# Fitting a nanobody to a Methanoregula anti-sigma factor

A surface of helices beside a glycine-rich loop poses a mixed chemical problem. The helices present both charged and nonpolar side chains, while the loop offers mostly bare backbone. A binder must cover the nonpolar parts without leaving buried polar groups unpaired.

The target is a putative anti-sigma regulatory factor, a serine/threonine protein kinase from Methanoregula, or possibly one domain of it. The binder is a nanobody with three recognition loops, CDR1 to CDR3.

Target: MGAQEFPPGAIREISAAVKEVLTNIVRHGYKGRPGEIGIRCTATPAKVTVEIADSAPAYNPLQAPGPDTTGGIGIAFIRQAADIVTYQHKNHRNILTLVRVKRNGEPDPASGLKKE

Starting nanobody: QVQLVESGGGLVQTGDSLRLSCAASGRTSSLYVMGWFRQAPGKERELVAAINTLSGLPYYADFAKGRFTISRDNAKNMLYLRMSSLKPEDTAVYYCAAGGSNDYILDSSNYDYWGQGTQVTVSS

Structure prediction before any mutation:
Amino acid sequence: MGAQEFPPGAIREISAAVKEVLTNIVRHGYKGRPGEIGIRCTATPAKVTVEIADSAPAYNPLQAPGPDTTGGIGIAFIRQAADIVTYQHKNHRNILTLVRVKRNGEPDPASGLKKE
Amino acid sequence: QVQLVESGGGLVQTGDSLRLSCAASGRTSSLYVMGWFRQAPGKERELVAAINTLSGLPYYADFAKGRFTISRDNAKNMLYLRMSSLKPEDTAVYYCAAGGSNDYILDSSNYDYWGQGTQVTVSS
């Protein structure tokens, strides 16, 4: 709903951040075992919100990387890909919420095709 | 062993654009972060931008947001910094840097490999 009006470069960045979050859950939360991950995405022309939930043991990825951290976790990159990142543990689930707001000067990533 | 060689620096005027390049060679598959630092005379080296080599996610210092773009060409092992709307305060030596950890990316001591630097001078 309005995601089509959201800058494609911003969509790419938040998607990469979600993939990084999912990788962290699989590696550190479920440790490679089967487990469920819920994703809810809502979008307006002004922002995209992604809520990622898992039932692994409580783990707040927003704190300094722990001993289980690998070079691929990239928490600083996740935090900058989103404008708001919050964590809560509720009803035996870890819930990480990423919000990306449309930024001034971000209307057309196509003009900067050499990005990435 | 990784070698980094910067190019593209020079003298430009306020408002101009400039693209810096960094050629990486050697065992680059062990790198998890690459970035650009800058150091102006009498100041400490500071992060300008970094890129996660696995995800491609960028990180920008506040002064760089909206003006600078970091990008990477994995096939060519090239790192780029496109700088636009340049200001005299952007005058500095710019260094390409790379490391094996995505942690503490603002701290220059966590980068294992450095180029020799390329001078960017922005005149009024």
């Amino acid at each position: 709903m309005g995601a089509q009006e959201f800058p494609p470069g911003a969509i790419r960045e938040i998607s990469a951040a979600v993939k990084e979050v999912l990788t962290n859950i699989v590696r550190h939360g479920y440790k490679g075992r089967p487990g469920e991950i819920g994703i809810r995405c809502t979008a307006t022309p002004a922002k995209v919100t992604v809520e990622i939930a898992d039932s692994a043991p409580a783990y707040n990825p927003l704190q300094a990387p722990g001993p289980d951290t690998t070079g691929g976790i990239g928490i600083a990159f996740i935090r900058q890909a989103a404008d708001i990142v919050t964590y809560q543990h509720k009803n035996h689930r870890n819930i990480l919420t990423l919000v990306r707001v449309k930024r001034n000067g971000e209307p057309d990533p196509a003009s900067g095709l050499k990005k990435e | 062993q990784v070698q980094l060689v910067e190019s593209g620096g020079g003298l430009v005027q306020t408002g101009d654009s400039l693209r810096l390049s960094c050629a990486a060679s050697g065992r680059t598959s062990s790198l998890y972060v690459m970035g650009w630092f800058r150091q102006a005379p009498g100041k400490e080296r500071e992060l300008v931008a970094a890129i996660n080599t696995l995800s491609g996610l960028p990180y920008y210092a506040d002064f760089a947001k909206g003006r600078f773009t970091i990008s990477r060409d994995n096939a060519k092992n090239m790192l780029y910094l496109r700088m636009s709307s340049l200001k005299p305060e952007d005058t500095a030596v710019y260094y390409c840097a790379a490391g094996g950890s995505n942690d503490y990316i603002l701290d220059s001591s966590n980068y294992d490999y450095w180029g020799q630097g390329t001078q960017v001078t922005v005149s009024s």

Residues are numbered sequentially along each chain, not by an antibody convention. All structures and effects of substitutions here are inferred by computation, not measured. Each candidate is made from, and compared with, the best design so far, called the parent. Substitutions are always in the binder. The first parent has no reliably predicted pose on the target.

## 1. V33Y, Y59H, N102Y and I105V

With V33Y in CDR1, Y59H in CDR2, and N102Y and I105V in CDR3, the candidate ranks lower. Neither it nor the parent docks convincingly, so no contact can explain the decline.

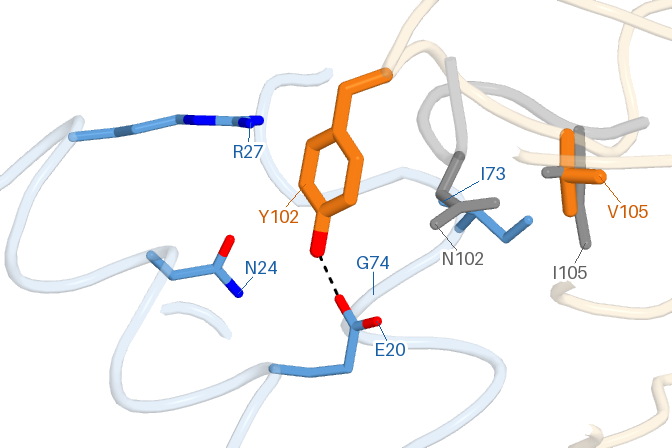
N102Y and I105V, with the parent overlaid, near target E20, N24 and I73; close-ups show old side chains gray, new ones orange and target residues blue. Here and below, any dashes link polar atoms that lie close in one sampled model; the text goes by what most predictions agree on, which may be fewer bonds.

## 2. I51V, L54H, Y59V and Y104L

Combining I51V, L54H and Y59V in CDR2 with Y104L in CDR3 gives a lower rank. Two aromatic rings go and a polar one arrives, but the pose remains uncertain and the cause unknown.

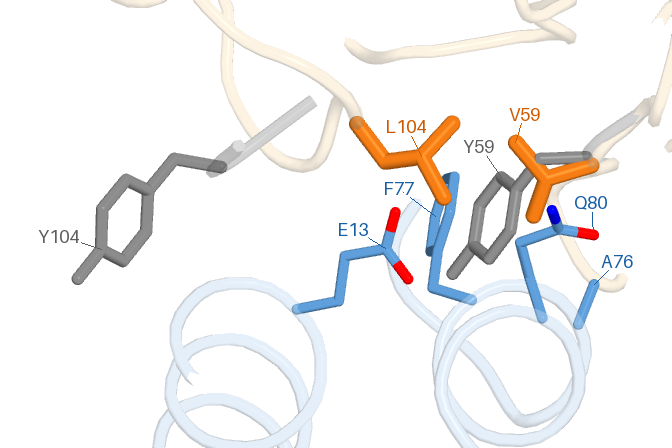
Y104L and Y59V, with the parent overlaid, near target A76, F77 and Q80.

## 3. L57F and Y104T

The pair L57F and Y104T ranks lower. It adds bulk to CDR2 and removes bulk from CDR3, without producing a placement reliable enough to interpret.

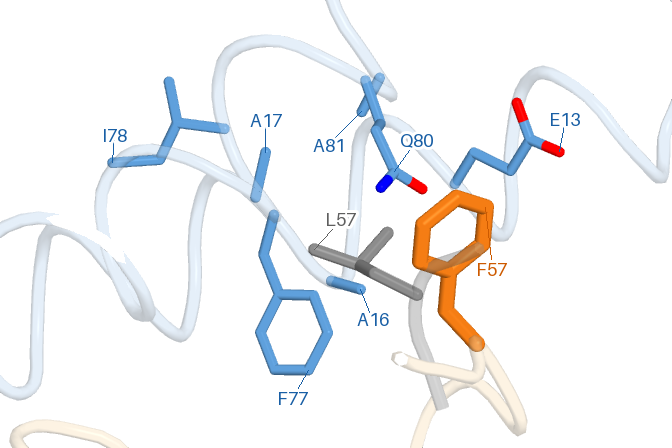
L57F near target A16, A17, F77 and A81.

## 4. Y59Q and D103Y

Y59Q with D103Y lowers the rank. CDR2 loses a ring and CDR3 trades a negative charge for one, though their contacts remain unresolved.

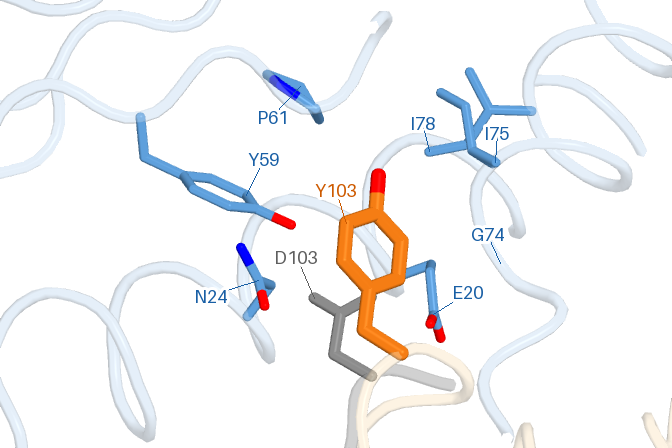
D103Y, with the parent overlaid, near target E20, N24 and G74.

## 5. L57F

On its own, L57F ranks lower. Phenylalanine is thus unfavorable here even without Y104T. Its larger, rigid ring may fit poorly, but there is no dependable pose to confirm this.

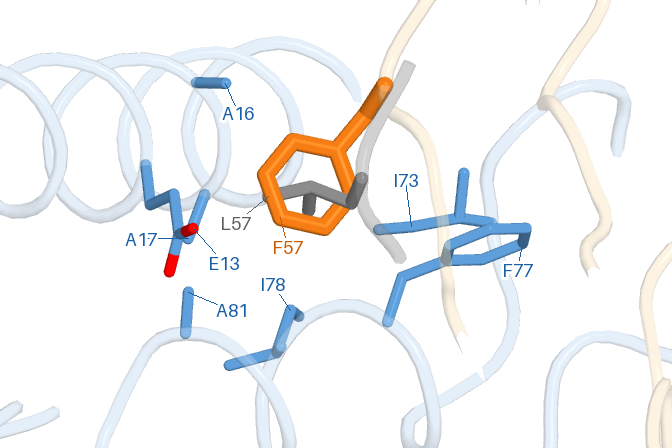
L57F near target E13, A16, F77 and A81.

## 6. N52S

N52S, in CDR2, ranks far higher and becomes the parent. A well-defined pose appears, in which binder S52 hydrogen-bonds to target E20 and rests against target F77, each on a helix. Asparagine can also donate hydrogen bonds, so size is the likely difference: serine offers a donor while taking little room between the carboxylate and the ring.

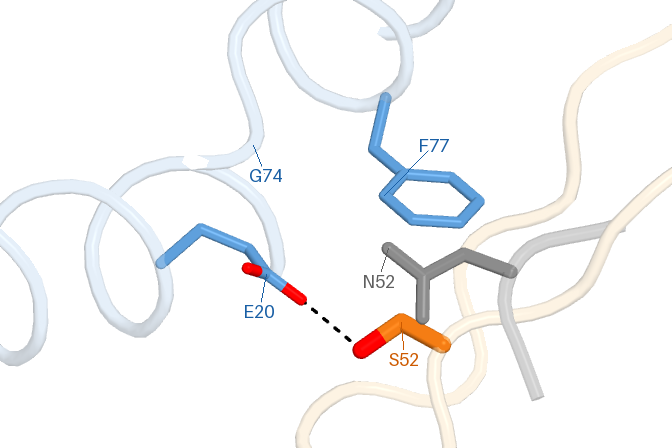
N52S near target E20, G74 and F77.

## 7. P58T

The CDR2 substitution P58T ranks lower. Both residues merely graze target F77 and Q80, so contacts do not explain the loss. Proline may help by restraining the binder's backbone.

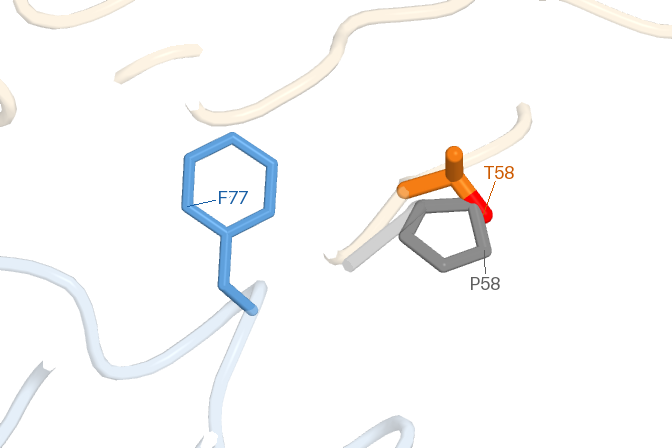
P58T near target F77.

## 8. Y59T

Y59T sends the rank far lower. Binder Y59 lies across target A76, F77 and Q80, whereas the threonine candidate has no trustworthy pose. A short, branched side chain probably cannot reach far enough to cover this helical patch.

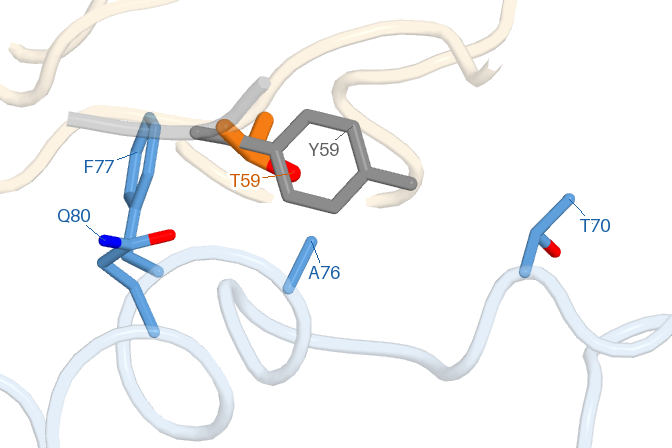
Y59T near target A76, F77 and Q80.

## 9. I105A

I105A leaves the rank about level, and the parent stays. Binder I105 sits against target A76 and F77, while alanine only brushes target I73. The pose shifts: binder V33 and S52 leave target F77, binder L54 leaves target E20, and binder K65 meets target Q80. The interface apparently absorbs the lost bulk by rearranging.

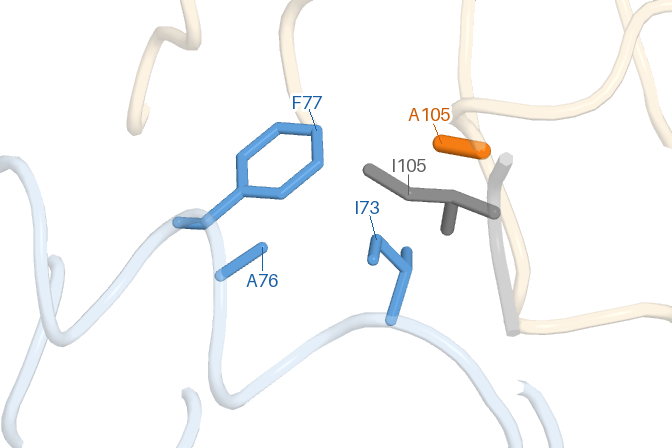
I105A near target I73, A76 and F77.

## 10. S52V

With S52V, the candidate ranks far lower. The pose becomes uncertain again. Valine cannot replace serine's hydrogen bond to target E20, and its branching may crowd target F77. Taken with asparagine, this suggests that the position needs to be both small and polar.

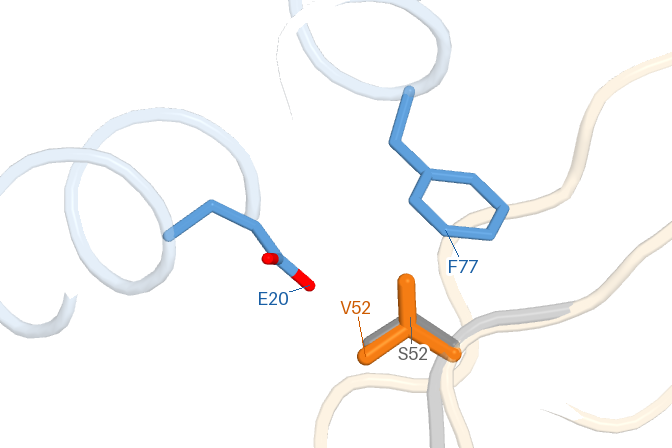
S52V, overlaid on the parent's pose, near target E20 and F77.

## 11. S55I, L57I, N102R and D103F

Together, S55I, L57I, N102R and D103F rank far lower. No credible pose survives. In the parent, binder S55 and N102 hydrogen-bond to target E20, binder D103 bonds to the backbone of target I73, and binder L57 covers target A16, A17, F77 and A81. Nonpolar side chains at 55 and 103 cannot make such bonds, a plausible cause, although no substitution is isolated.

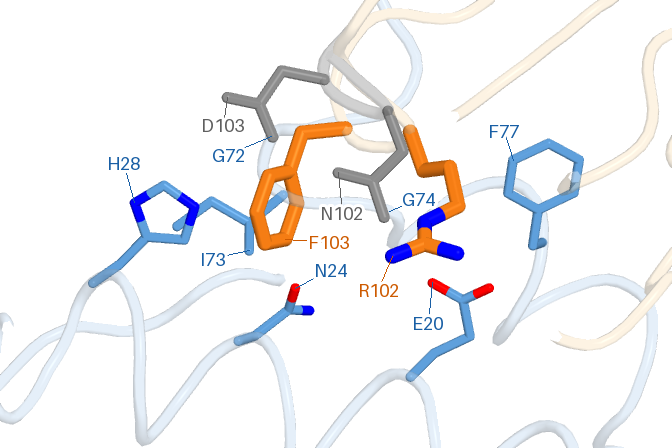
N102R and D103F, overlaid on the parent's pose, near target E20, N24 and I73.

## 12. I51M, L54K, P58A and D103S

A candidate carrying I51M, L54K, P58A and D103S ranks lower. Binder positions 51 and 58 stay marginal to the interface. Binder K54 keeps a backbone hydrogen bond to target K19 and contact with T23, but lacks leucine's packing against target K19 and E20. Binder S103 still touches target I73 without bonding to its backbone. New hydrogen bonds to target N24 and R27 apparently do not offset these and other losses.

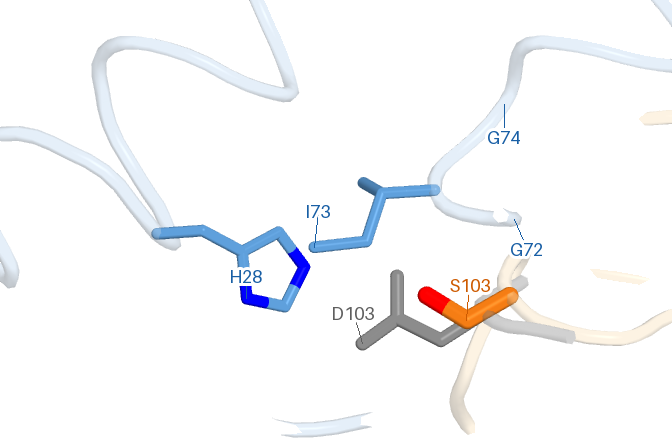
D103S near target G72, I73 and G74.

## 13. L54I and Y104R

L54I plus Y104R ranks higher, and both are carried forward. Binder I54 retains packing against target E20 and T23 but loses leucine's contacts with K19. Binder R104 has no stable partner, where tyrosine touched target P65 and T69. Contacts with target G74 and Q80 also lapse. These losses do not explain the gain, and neither substitution can be credited alone.

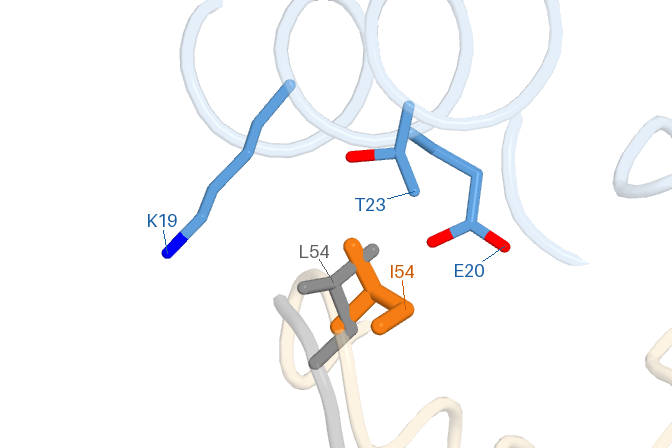
L54I near target K19, E20 and T23.

## 14. L57I

The rank is essentially unchanged by L57I, so leucine stays. Isoleucine keeps target A16, F77 and A81 and exchanges A17 for Q80. This largely nonpolar patch seems to accept either aliphatic shape, making L57I an unlikely sole cause of candidate 11's decline.

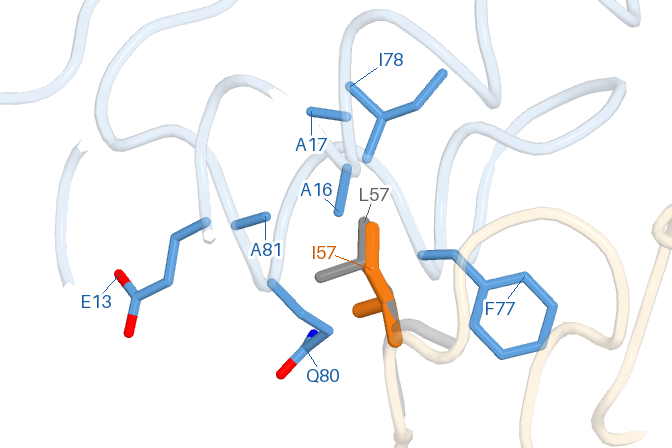
L57I near target A16, A17, F77 and Q80.

## 15. Y32Q, Y59M, G100R and N102R

The set Y32Q, Y59M, G100R and N102R ranks higher and supplies the new parent. Binder N102 already hydrogen-bonds to target E20 and N24. Arginine makes the E20 contact a salt bridge, keeps the N24 bond, bonds to the backbone of target G71 and G72, and lies against target I73 and F77. Its long, donor-rich side chain plausibly links helix and loop, despite the like charge of nearby target R27. Binder D103 also gains bonds to the backbone of target I73 and G74.

Binder Q32 preserves tyrosine's hydrogen bond to target R27, while binder R100 scarcely reaches target G71. Binder M59 covers target F77 and Q80, suggesting that reach matters more there than an aromatic ring. The credit belongs to the group, especially since N102R also occurs in candidate 11.

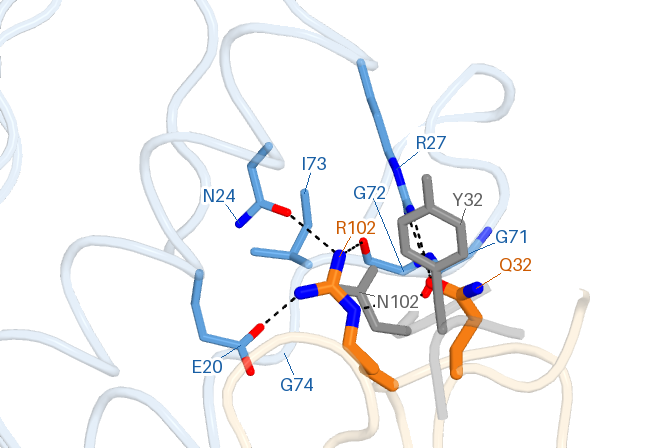
N102R and Y32Q near target E20, N24, R27 and G71.

## 16. S108P

S108P, in CDR3, makes no real difference to the rank and is not kept. Neither residue contacts the target consistently, and the loop seems to tolerate proline here.

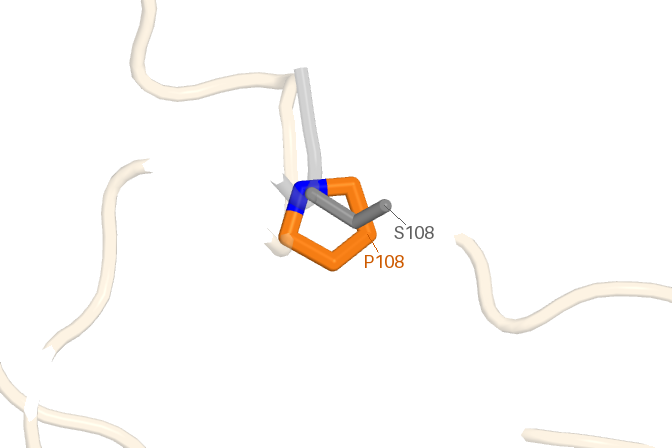
S108P, with no target residue close enough to draw.

## 17. S101Y

S101Y ranks alongside the parent, which is retained. Serine skims target G71 and G72, and tyrosine finds no lasting partner. Binder Q32 loses target R27 and G71, binder R102 moves its backbone-to-backbone bond from target G71 to G74, and binder L106 meets target T70. The exchanges appear to balance.

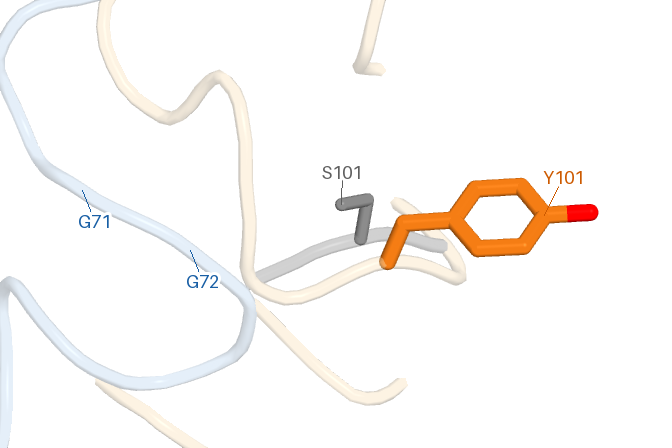
S101Y near target G71 and G72.

## 18. A50Y, P58T, S101N and R102D

Introducing A50Y, P58T, S101N and R102D yields a far lower rank. The pose is no longer dependable. Aspartate at 102 would face target E20 with a like charge in place of a salt bridge. Tyrosine at 50 may crowd target F77, which alanine touches, and P58T was unfavorable alone. Any of these could contribute.

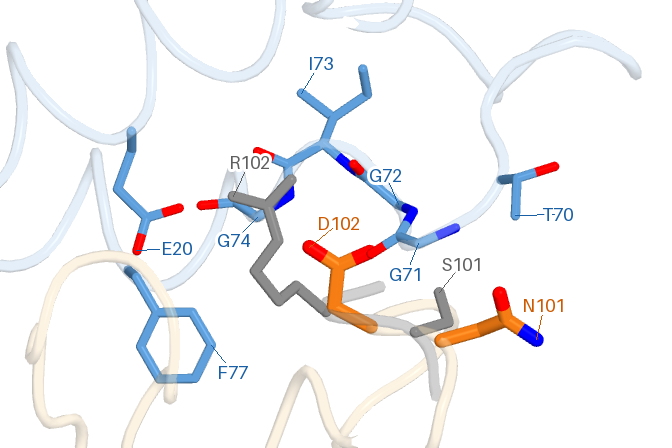
R102D and S101N, overlaid on the parent's pose, near target E20, G71 and G72.

## 19. S55T, L57H, R100D and D103S

The combination of S55T, L57H, R100D and D103S ranks far lower and is set aside. Its placement is uncertain. Threonine adds a methyl where binder S55 meets target A16 and E20, and histidine brings a polar ring to leucine's mostly nonpolar patch. Serine may forfeit binder D103's bonds to the target loop, while position 100 reverses charge. Their effects cannot be separated.

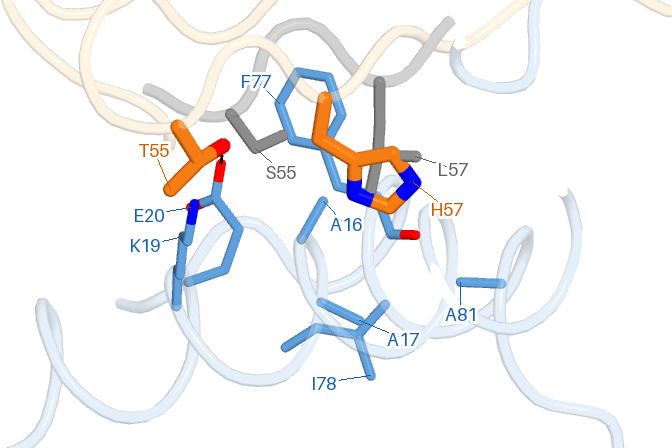
L57H and S55T, overlaid on the parent's pose, near target A16, E20 and F77.

## What the target asks of a binder

The best design is candidate 15, carrying Y32Q, N52S, L54I, Y59M, G100R, N102R and Y104R. It ranks far higher than the start and has a confidently predicted interface.

Final nanobody: QVQLVESGGGLVQTGDSLRLSCAASGRTSSLQVMGWFRQAPGKERELVAAISTISGLPMYADFAKGRFTISRDNAKNMLYLRMSSLKPEDTAVYYCAAGRSRDRILDSSNYDYWGQGTQVTVSS

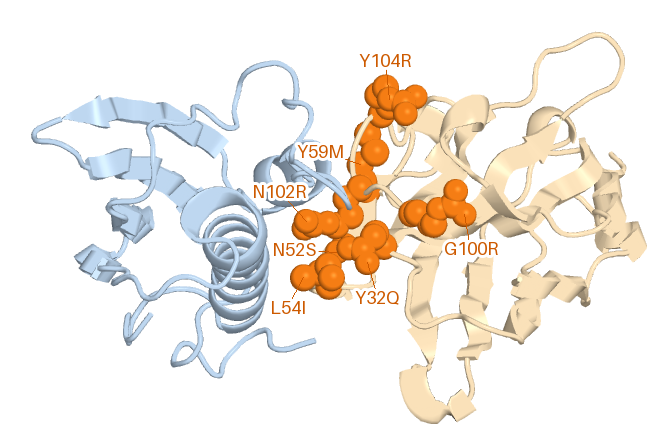
The final complex, with the target pale blue, the binder pale orange and side chains that differ from the start as orange spheres.

The predictions favor surrounding target E20 with hydrogen-bond donors. Serine at binder 52 has the clearest support, accompanied by serine at 55 and arginine at 102. Binder R102 and D103 also engage the target's loop backbone from G71 to G74, and binder Q32 supplies a polar partner for target R27.

Around target F77, the predictions favor nonpolar cover: leucine or isoleucine at binder 57 and a long side chain such as methionine or tyrosine at 59, alongside binder V33, A50 and the more dispensable I105. Aliphatic I54 covers target E20 and T23, and proline is preferred to threonine at binder 58.

The single substitutions argue against asparagine or valine at 52, phenylalanine at 57 and threonine at 59. Less certainly, because the evidence comes from combinations, the predictions disfavor bulk at 50 or 55, a negative charge at 102 and loss of the aspartate at 103.